# Substitutions in a nanobody against a LexA family protein

The target was a LexA family protein from Turicibacter sanguinis.

Target sequence: MRIVDGDSMNNVVNDGMYAIIEKRPVVSNVEIAVVLIDNEVGMLKRFFQIDESTVILKPDSSNPEHKSMMFEGNDINRLKILGRYIGHVSPMENLL

Starting nanobody (numbered sequentially, not by an antibody scheme): EVQLVESGGGLVQAGGSLRLSCVASGITLDDAILAWYRQPPGNERDWVATIFLSYTKYADSVKGRFTVSRDNAKNTLYLQMNSLEPEDTATYYCWDKNNQIWGQGTLVTVSS

Here is the predicted structure of the unmutated complex.
Amino acid sequence: MRIVDGDSMNNVVNDGMYAIIEKRPVVSNVEIAVVLIDNEVGMLKRFFQIDESTVILKPDSSNPEHKSMMFEGNDINRLKILGRYIGHVSPMENLL
Amino acid sequence: EVQLVESGGGLVQAGGSLRLSCVASGITLDDAILAWYRQPPGNERDWVATIFLSYTKYADSVKGRFTVSRDNAKNTLYLQMNSLEPEDTATYYCWDKNNQIWGQGTLVTVSS
Repeated sequence: MRIVDGDSMNNVVNDGMYAIIEKRPVVSNVEIAVVLIDNEVGMLKRFFQIDESTVILKPDSSNPEHKSMMFEGNDINRLKILGRYIGHVSPMENLL
Repeated sequence: EVQLVESGGGLVQAGGSLRLSCVASGITLDDAILAWYRQPPGNERDWVATIFLSYTKYADSVKGRFTVSRDNAKNTLYLQMNSLEPEDTATYYCWDKNNQIWGQGTLVTVSS
């Protein structure tokens, strides 16, 4: 599980929840992925592979300041898929 | 059940314009990756244009002449074809990449 930090996916999962991640090197279009960019901190985004040379990562947020990120050609090599988001739990509401 | 239905094909003189439509049912186009392909008589199906959100990309042979667009309220994909040439003669198909669904096609014939 990974803690959600920020509101870039707040239409799906809120800041401070724990995201449940299925570890996979690939995801399908429209799925939410945990991605690394330039081997930095992982983030959750909706994944869209437009064609073999173009990927767009889309936020799903009520906050309009979050923008889609586009990766074309060799820029795709900056991305690494860590896994697929499959759900979340709240730290307070789901502790038994 | 996803369906795509193309329309707007027909006979047009070289240098003319035509607008194709592709109406979707069973899905919404909000996050769809949509494309136009064409199949000239006796040839393979060739990529023409792709649209996702505001991102568009065109085959070199149609750049500056063709414009892909969509109207999400009407669930419709468009292809505006200007400065048509006889080599643009083909059956035109729309395609939904996420569901891997093709339309039935609409024939465009460009006469010299």

Nothing was measured at the bench; every structure and outcome here is a computational prediction.

## 1. p.Lys57Leu

For the p.Lys57Leu mutant, the predicted verdict was a severely impaired binder. In the starting design, our first baseline, Lys57 of CDR2 formed a salt bridge with target Asp51. Leucine has no charge to offer that carboxylate, and the model could no longer place the nanobody reliably, suggesting that the ion pair helped anchor it.

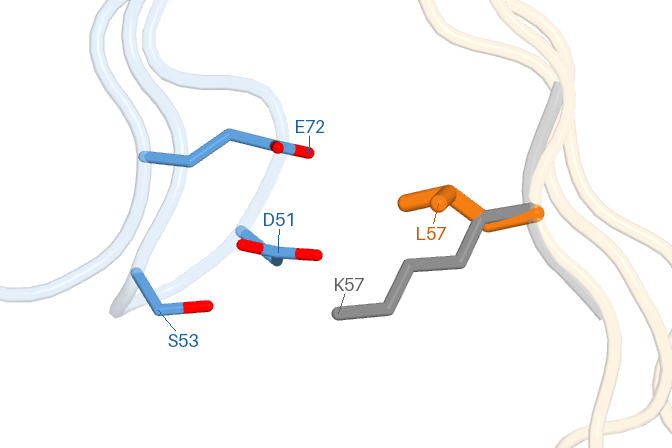
The p.Lys57Leu mutant overlaid on the baseline pose near Asp51, Ser53 and Glu72, with the old side chain gray, the new one orange and target residues blue. These views use one predicted model apiece and draw its polar contacts as dashes; only those that persist from model to model count as bonds in the text.

## 2. p.Phe52Tyr + p.Asn98Tyr

As a variant of the baseline, p.Phe52Tyr + p.Asn98Tyr was predicted to be a far weaker binder. Phe52 in CDR2 had rested against target Phe48, Ile50 and Ile56, while Asn98 in CDR3 hydrogen-bonded to target Asn29. A hydroxyl on that greasy patch or a bulky ring at 98 could each have been costly, but no dependable pose emerged to distinguish them.

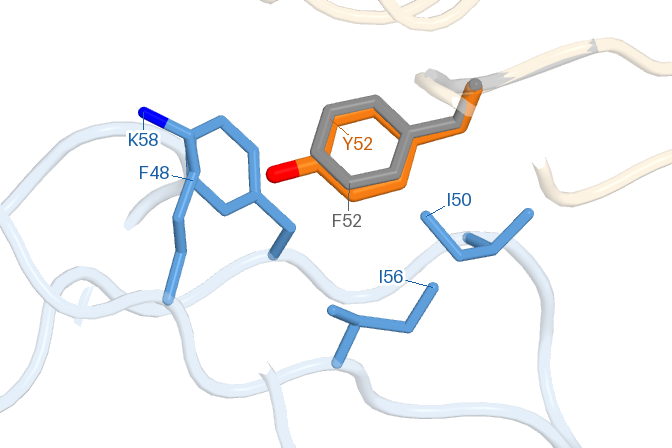
The p.Phe52Tyr substitution overlaid on the baseline pose, beside target Phe48, Ile50, Ile56 and Lys58.

## 3. p.Asp31Phe

Against the baseline, p.Asp31Phe came out weaker in the prediction. Asp31 in CDR1 had touched target Phe48 and paired with target Lys58. A phenyl ring might suit the first neighbor but cannot form a salt bridge with the second. The mutant's docking was uncertain, and I would suspect the lost charge.

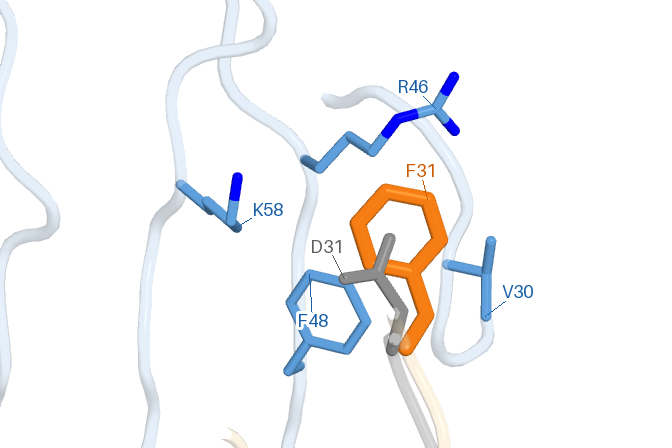
The p.Asp31Phe substitution with target Val30, Arg46, Phe48 and Lys58.

## 4. p.Asn98Trp

The p.Asn98Trp substitution was expected to weaken binding drastically. It replaced the small amide that hydrogen-bonded to target Asn29 with an indole, and left no trustworthy pose. Together with mutant 2, this suggested that position 98 tolerated large aromatic rings poorly.

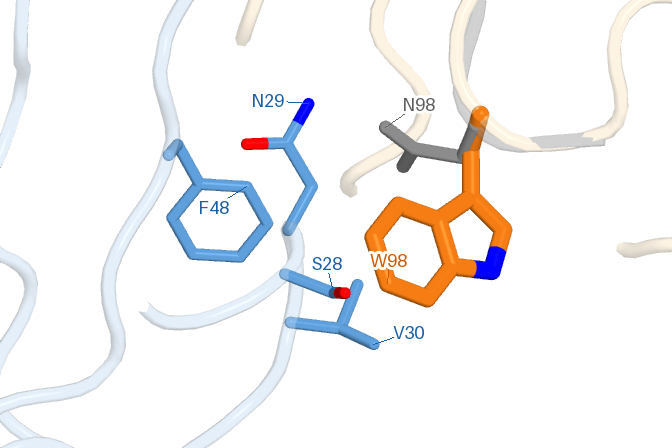
The p.Asn98Trp mutant overlaid on the baseline pose, near target Ser28, Asn29, Val30 and Phe48.

## 5. p.Thr28Lys + p.Tyr55Val

Here p.Thr28Lys + p.Tyr55Val lowered predicted binding sharply. Thr28 in CDR1 had no consistent contact with the target, whereas Tyr55 in CDR2 covered target Ile50, Thr54, Ile56 and Met70 and hydrogen-bonded to Thr54. Valine has neither that reach nor a polar group, making it the likelier cause, although the substitutions came together and the model settled on no clear arrangement.

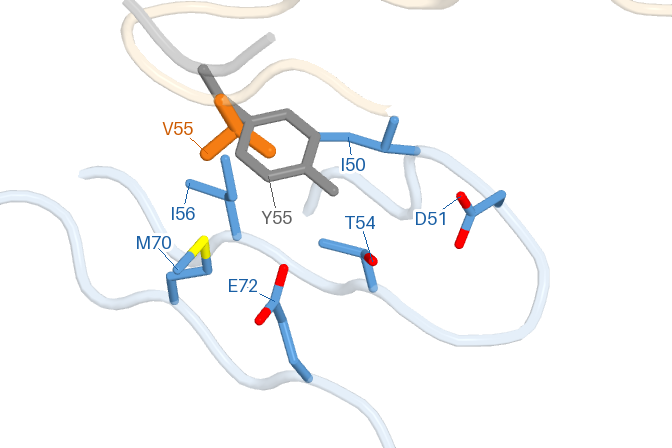
The p.Tyr55Val substitution with target Ile50, Asp51, Thr54, Ile56, Met70 and Glu72.

## 6. p.Phe52Asn + p.Tyr55Ser

For p.Phe52Asn + p.Tyr55Ser, the computed verdict was a badly impaired binder. The two CDR2 rings had covered the target's strands from Phe48 across Ile50 and Ile56 to Met70. Small polar side chains would bury little of that hydrophobic surface, which probably explained why the complex became ill-defined.

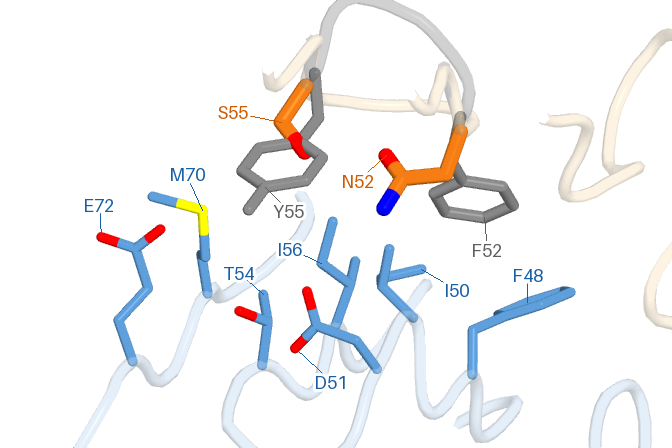
The p.Phe52Asn + p.Tyr55Ser mutant overlaid on the baseline pose, with target residues including Phe48, Ile50, Ile56 and Met70.

## 7. p.Tyr55Trp + p.Asn98Asp

As a variant of the baseline, p.Tyr55Trp + p.Asn98Asp was modelled as a stronger binder. The pose shifted. Trp55 kept contact with target Ile50, Thr54 and Met70, left Ile56, and reached Glu72, hydrogen-bonding there instead of to Thr54. An indole suits such a spot, offering a broad face and an NH donor. Asp98 gave up the bond to target Asn29, settled against Phe48 and formed a salt bridge with Lys58.

Elsewhere, the binder's Asp31 traded its salt bridge for a backbone hydrogen bond to target Lys58, and both Asp31 and Phe52 left target Phe48. The binder's Ile33 gained target Ile56 and Lys58. With so much rearranged, neither substitution could claim the gain alone. Both were carried into the new baseline.

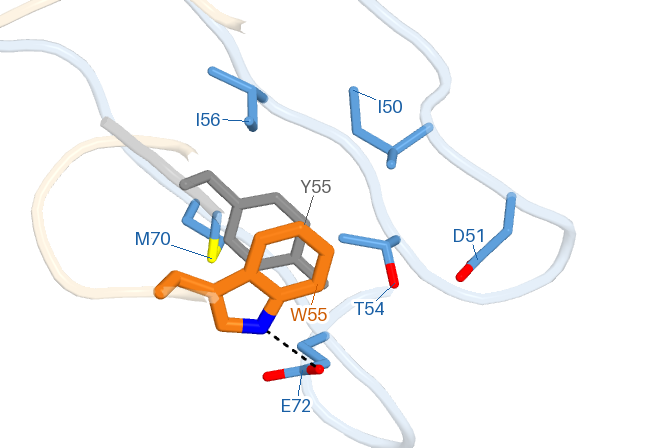
The p.Tyr55Trp substitution among target Ile50, Asp51, Thr54, Ile56, Met70 and Glu72.

## 8. p.Thr50Glu + p.Phe52Ile

Set against the new baseline, p.Thr50Glu + p.Phe52Ile was computed to be far weaker. The binder's Thr50 in CDR2 had only grazed target Ile50, and Phe52 now lay against target Ile56, Lys58, Ser68 and Met70. The mutant could not be docked with confidence. A charge beside a hydrophobic residue, the loss of the flat ring, or both may have been responsible.

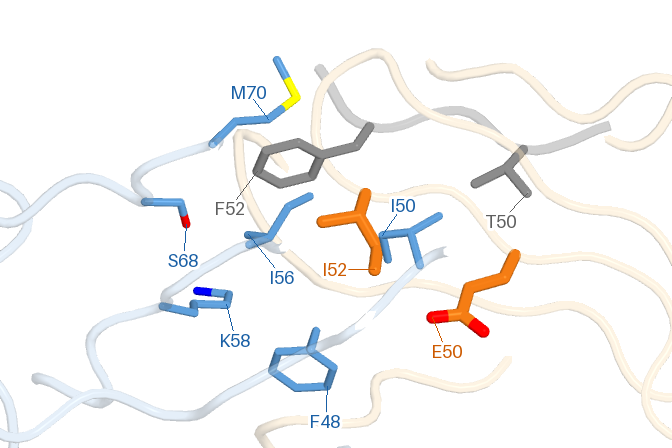
The p.Thr50Glu + p.Phe52Ile substitutions with target Phe48, Ile50, Ile56, Lys58, Ser68 and Met70.

## 9. p.Ala32Asn + p.Lys97Trp

The p.Ala32Asn + p.Lys97Trp pair was expected to improve binding. Position 32 in CDR1 only brushed target Lys58, before and after. Lys97 in CDR3 had contacted target Asn29, Phe48 and Ile50 and hydrogen-bonded to the Gln49 backbone; Trp97 retained just Asn29 and Ile50. Meanwhile the binder's Asp31 recovered its salt bridge with target Lys58, Lys57 gained a hydrogen bond to target Ser53, and Ile33 lost touch with target Lys58.

A ring may have suited target Ile50 better than a lysine did, or the benefit may have come from those indirect polar gains. The two substitutions were not separated, and both entered the baseline.

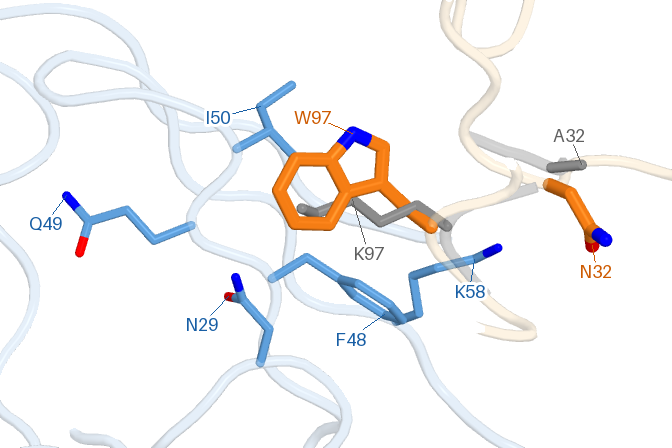
The p.Ala32Asn + p.Lys97Trp substitutions with target Asn29, Phe48, Gln49, Ile50 and Lys58.

## 10. p.Phe52Ile + p.Lys57Glu

Here p.Phe52Ile + p.Lys57Glu cut predicted binding steeply. It removed the ring lying on target Ile56, Ser68 and Met70, and reversed the charge of the lysine that engaged target Asp51 and Ser53. Glutamate would presumably repel Asp51, in keeping with mutant 1, but no reliable structure resulted and the loss could not be apportioned.

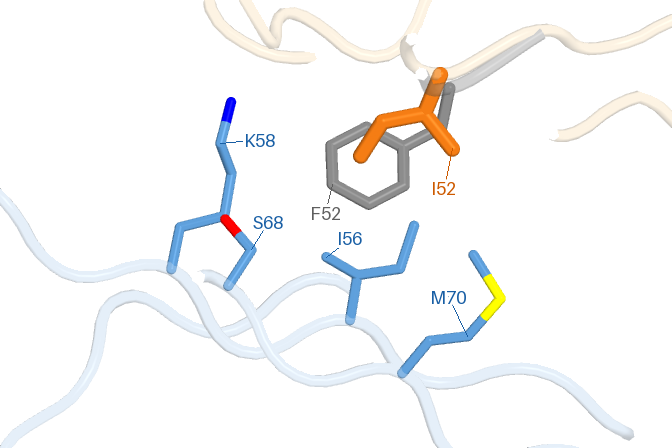
The p.Phe52Ile substitution overlaid on the baseline pose, near target Ile56, Lys58, Ser68 and Met70.

## 11. p.Ile33Gln + p.Phe52Ile

For p.Ile33Gln + p.Phe52Ile, the predicted verdict was a greatly impaired binder. Ile33 in CDR1 had nestled against target Phe48, Ile50 and Ile56, a poor setting for a polar amide, and the Phe52 ring was again removed. The binding mode was unresolved. Isoleucine at 52 had accompanied a large loss each time, though never as the only change.

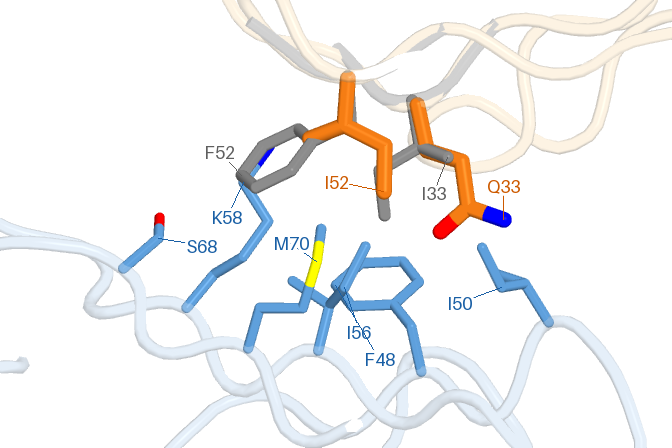
The p.Ile33Gln + p.Phe52Ile mutant overlaid on the baseline pose, with target Phe48, Ile50, Ile56, Lys58, Ser68 and Met70.

## 12. p.Phe52Leu + p.Asp98Glu

As a variant of the baseline, p.Phe52Leu + p.Asp98Glu was predicted to bind more weakly. Leu52 held on to target Ile56 and Met70 but no longer reached Ser68. Glu98 preserved the Phe48 contact and Lys58 salt bridge on the target, and also leaned against that lysine. The binder's Ile33 exchanged target Ile50 for Lys58. Since the charge pairing survived, poorer hydrophobic coverage seemed plausible, though the longer acid might also have cost something.

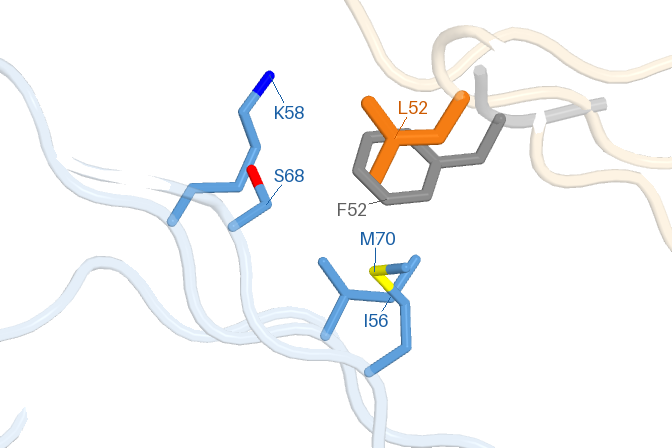
The p.Phe52Leu substitution with target Ile56, Lys58, Ser68 and Met70.

## 13. p.Trp97Phe

Compared with the baseline, p.Trp97Phe was stronger in the model. Phe97 kept the contact with target Ile50 and dropped the one with Asn29, while the binder's Ile33 and Phe52 both regained target Lys58. My reading was that the smaller ring still covered the isoleucine while letting the other loops seat more closely. This mutant became the baseline.

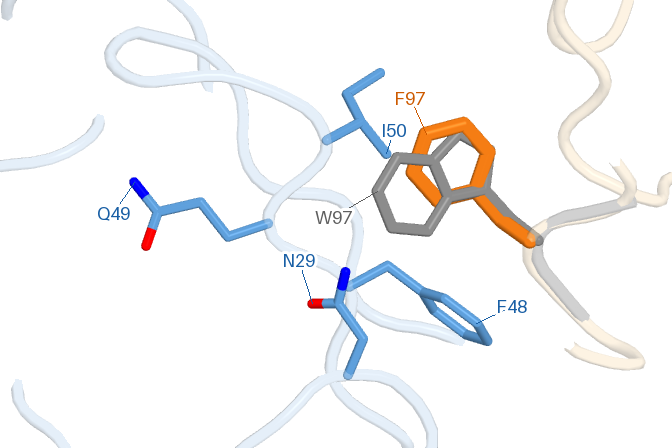
The p.Trp97Phe substitution with target Asn29, Phe48, Gln49 and Ile50.

## 14. p.Asp98Asn

The p.Asp98Asn reversion was expected to weaken binding. Asn98 still touched target Phe48, but the salt bridge to Lys58 disappeared, as did the contact between the binder's Phe52 and that lysine. Because aspartate and asparagine are nearly the same shape, this was good evidence that the charge itself mattered in this pose.

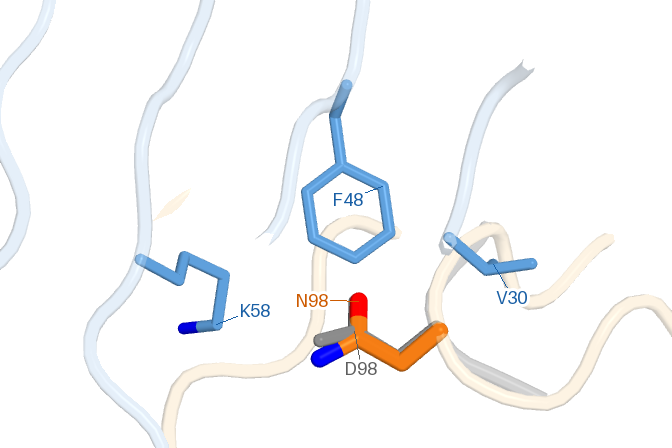
The p.Asp98Asn substitution with target Val30, Phe48 and Lys58.

## 15. p.Phe97Leu + p.Asp98Gln

Here p.Phe97Leu + p.Asp98Gln reduced computed binding. Leu97 left target Ile50 for Asn29 and Phe48. Gln98 lay against target Phe48 and Lys58, but offered a neutral hydrogen bond in place of the salt bridge. The binder's Ile33 and Phe52 also lost target Lys58, and Lys57 lost its bond to target Ser53. The missing charge fitted mutant 14, though the leucine may have contributed.

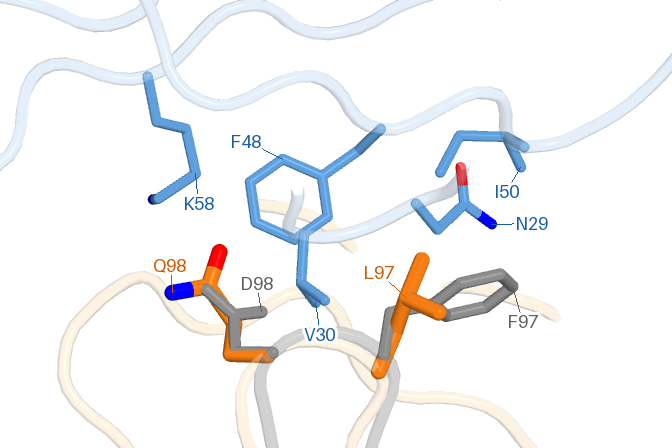
The p.Phe97Leu + p.Asp98Gln substitutions with target Asn29, Val30, Phe48, Ile50 and Lys58.

## 16. p.Phe52Ser + p.Asp98Gln

For p.Phe52Ser + p.Asp98Gln, the modelled verdict was a heavily impaired binder. Ser52 kept none of the ring's contacts with target Ile56, Lys58, Ser68 and Met70. Gln98 touched target Phe48 and Lys58 without a salt bridge, and Trp55 came away from target Glu72. New contacts from Thr50 to target Ile50 and Trp55 to target Ile56, plus a Lys57 hydrogen bond to target Thr54, did not compensate. The drop exceeded that of mutant 15, which shared Gln98, pointing toward the missing ring at 52.

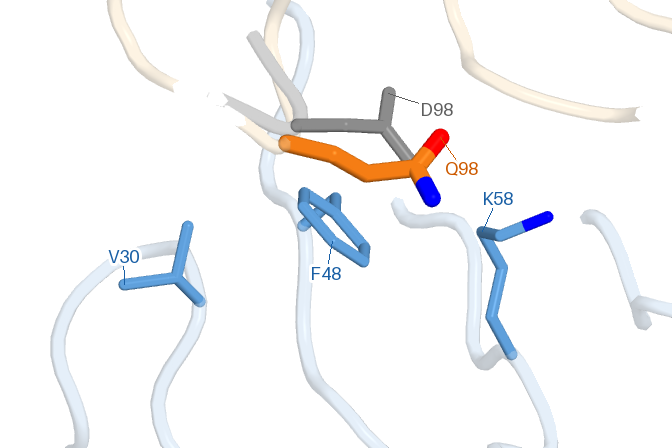
The p.Asp98Gln substitution with target Val30, Phe48 and Lys58.

## 17. p.Trp55Asn + p.Lys57Asn

As a variant of the baseline, p.Trp55Asn + p.Lys57Asn was predicted to be a much weaker binder. Asn55 retained only target Met70, losing Ile50, Thr54 and Glu72. Asn57 gave up target Asp51 and Ser53 and merely skimmed Glu72. Short neutral amides apparently could not stand in for the indole's surface and the lysine's charge together.

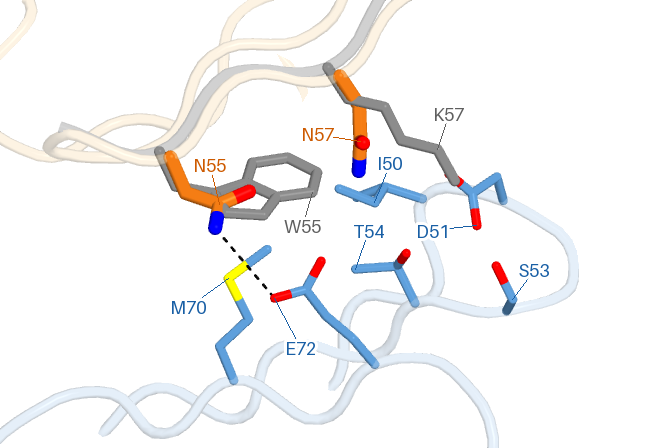
The p.Trp55Asn + p.Lys57Asn substitutions with target Ile50, Asp51, Ser53, Thr54, Met70 and Glu72.

## What the target wants from a binder

The best design was mutant 13, which carried p.Ala32Asn + p.Tyr55Trp + p.Lys97Phe + p.Asn98Asp relative to the start. It had a confidently modelled interface and was predicted to bind far better than the starting nanobody.

Final sequence: EVQLVESGGGLVQAGGSLRLSCVASGITLDDNILAWYRQPPGNERDWVATIFLSWTKYADSVKGRFTVSRDNAKNTLYLQMNSLEPEDTATYYCWDFDNQIWGQGTLVTVSS

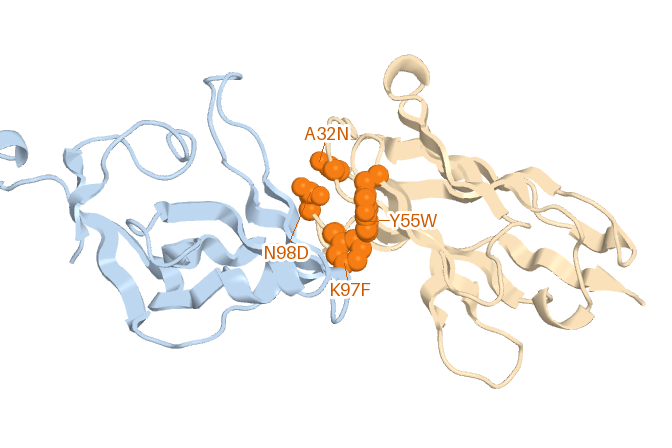
The final complex, with the target pale blue, the binder pale orange and side chains that differ from the start as orange spheres.

The predictions favored hydrophobic cover for the target's strand surface at Phe48, Ile50, Ile56 and Met70. The binder supplied it with an aliphatic Ile33, a flat Phe52, and Trp55, which also hydrogen-bonded to target Glu72. At 97, phenylalanine was preferred to tryptophan against target Ile50. The binder's Gln100 touched target Val30 but was never varied, and Asn32 had no demonstrated role of its own.

Around that patch, the predictions favored complementary charges: Lys57 for target Asp51, and Asp31 and Asp98 for target Lys58. They argued against removing those charges, putting a large ring at 31 or 98, and shrinking 52 or 55 or making 33 polar, although the evidence at those last three positions came only from paired substitutions.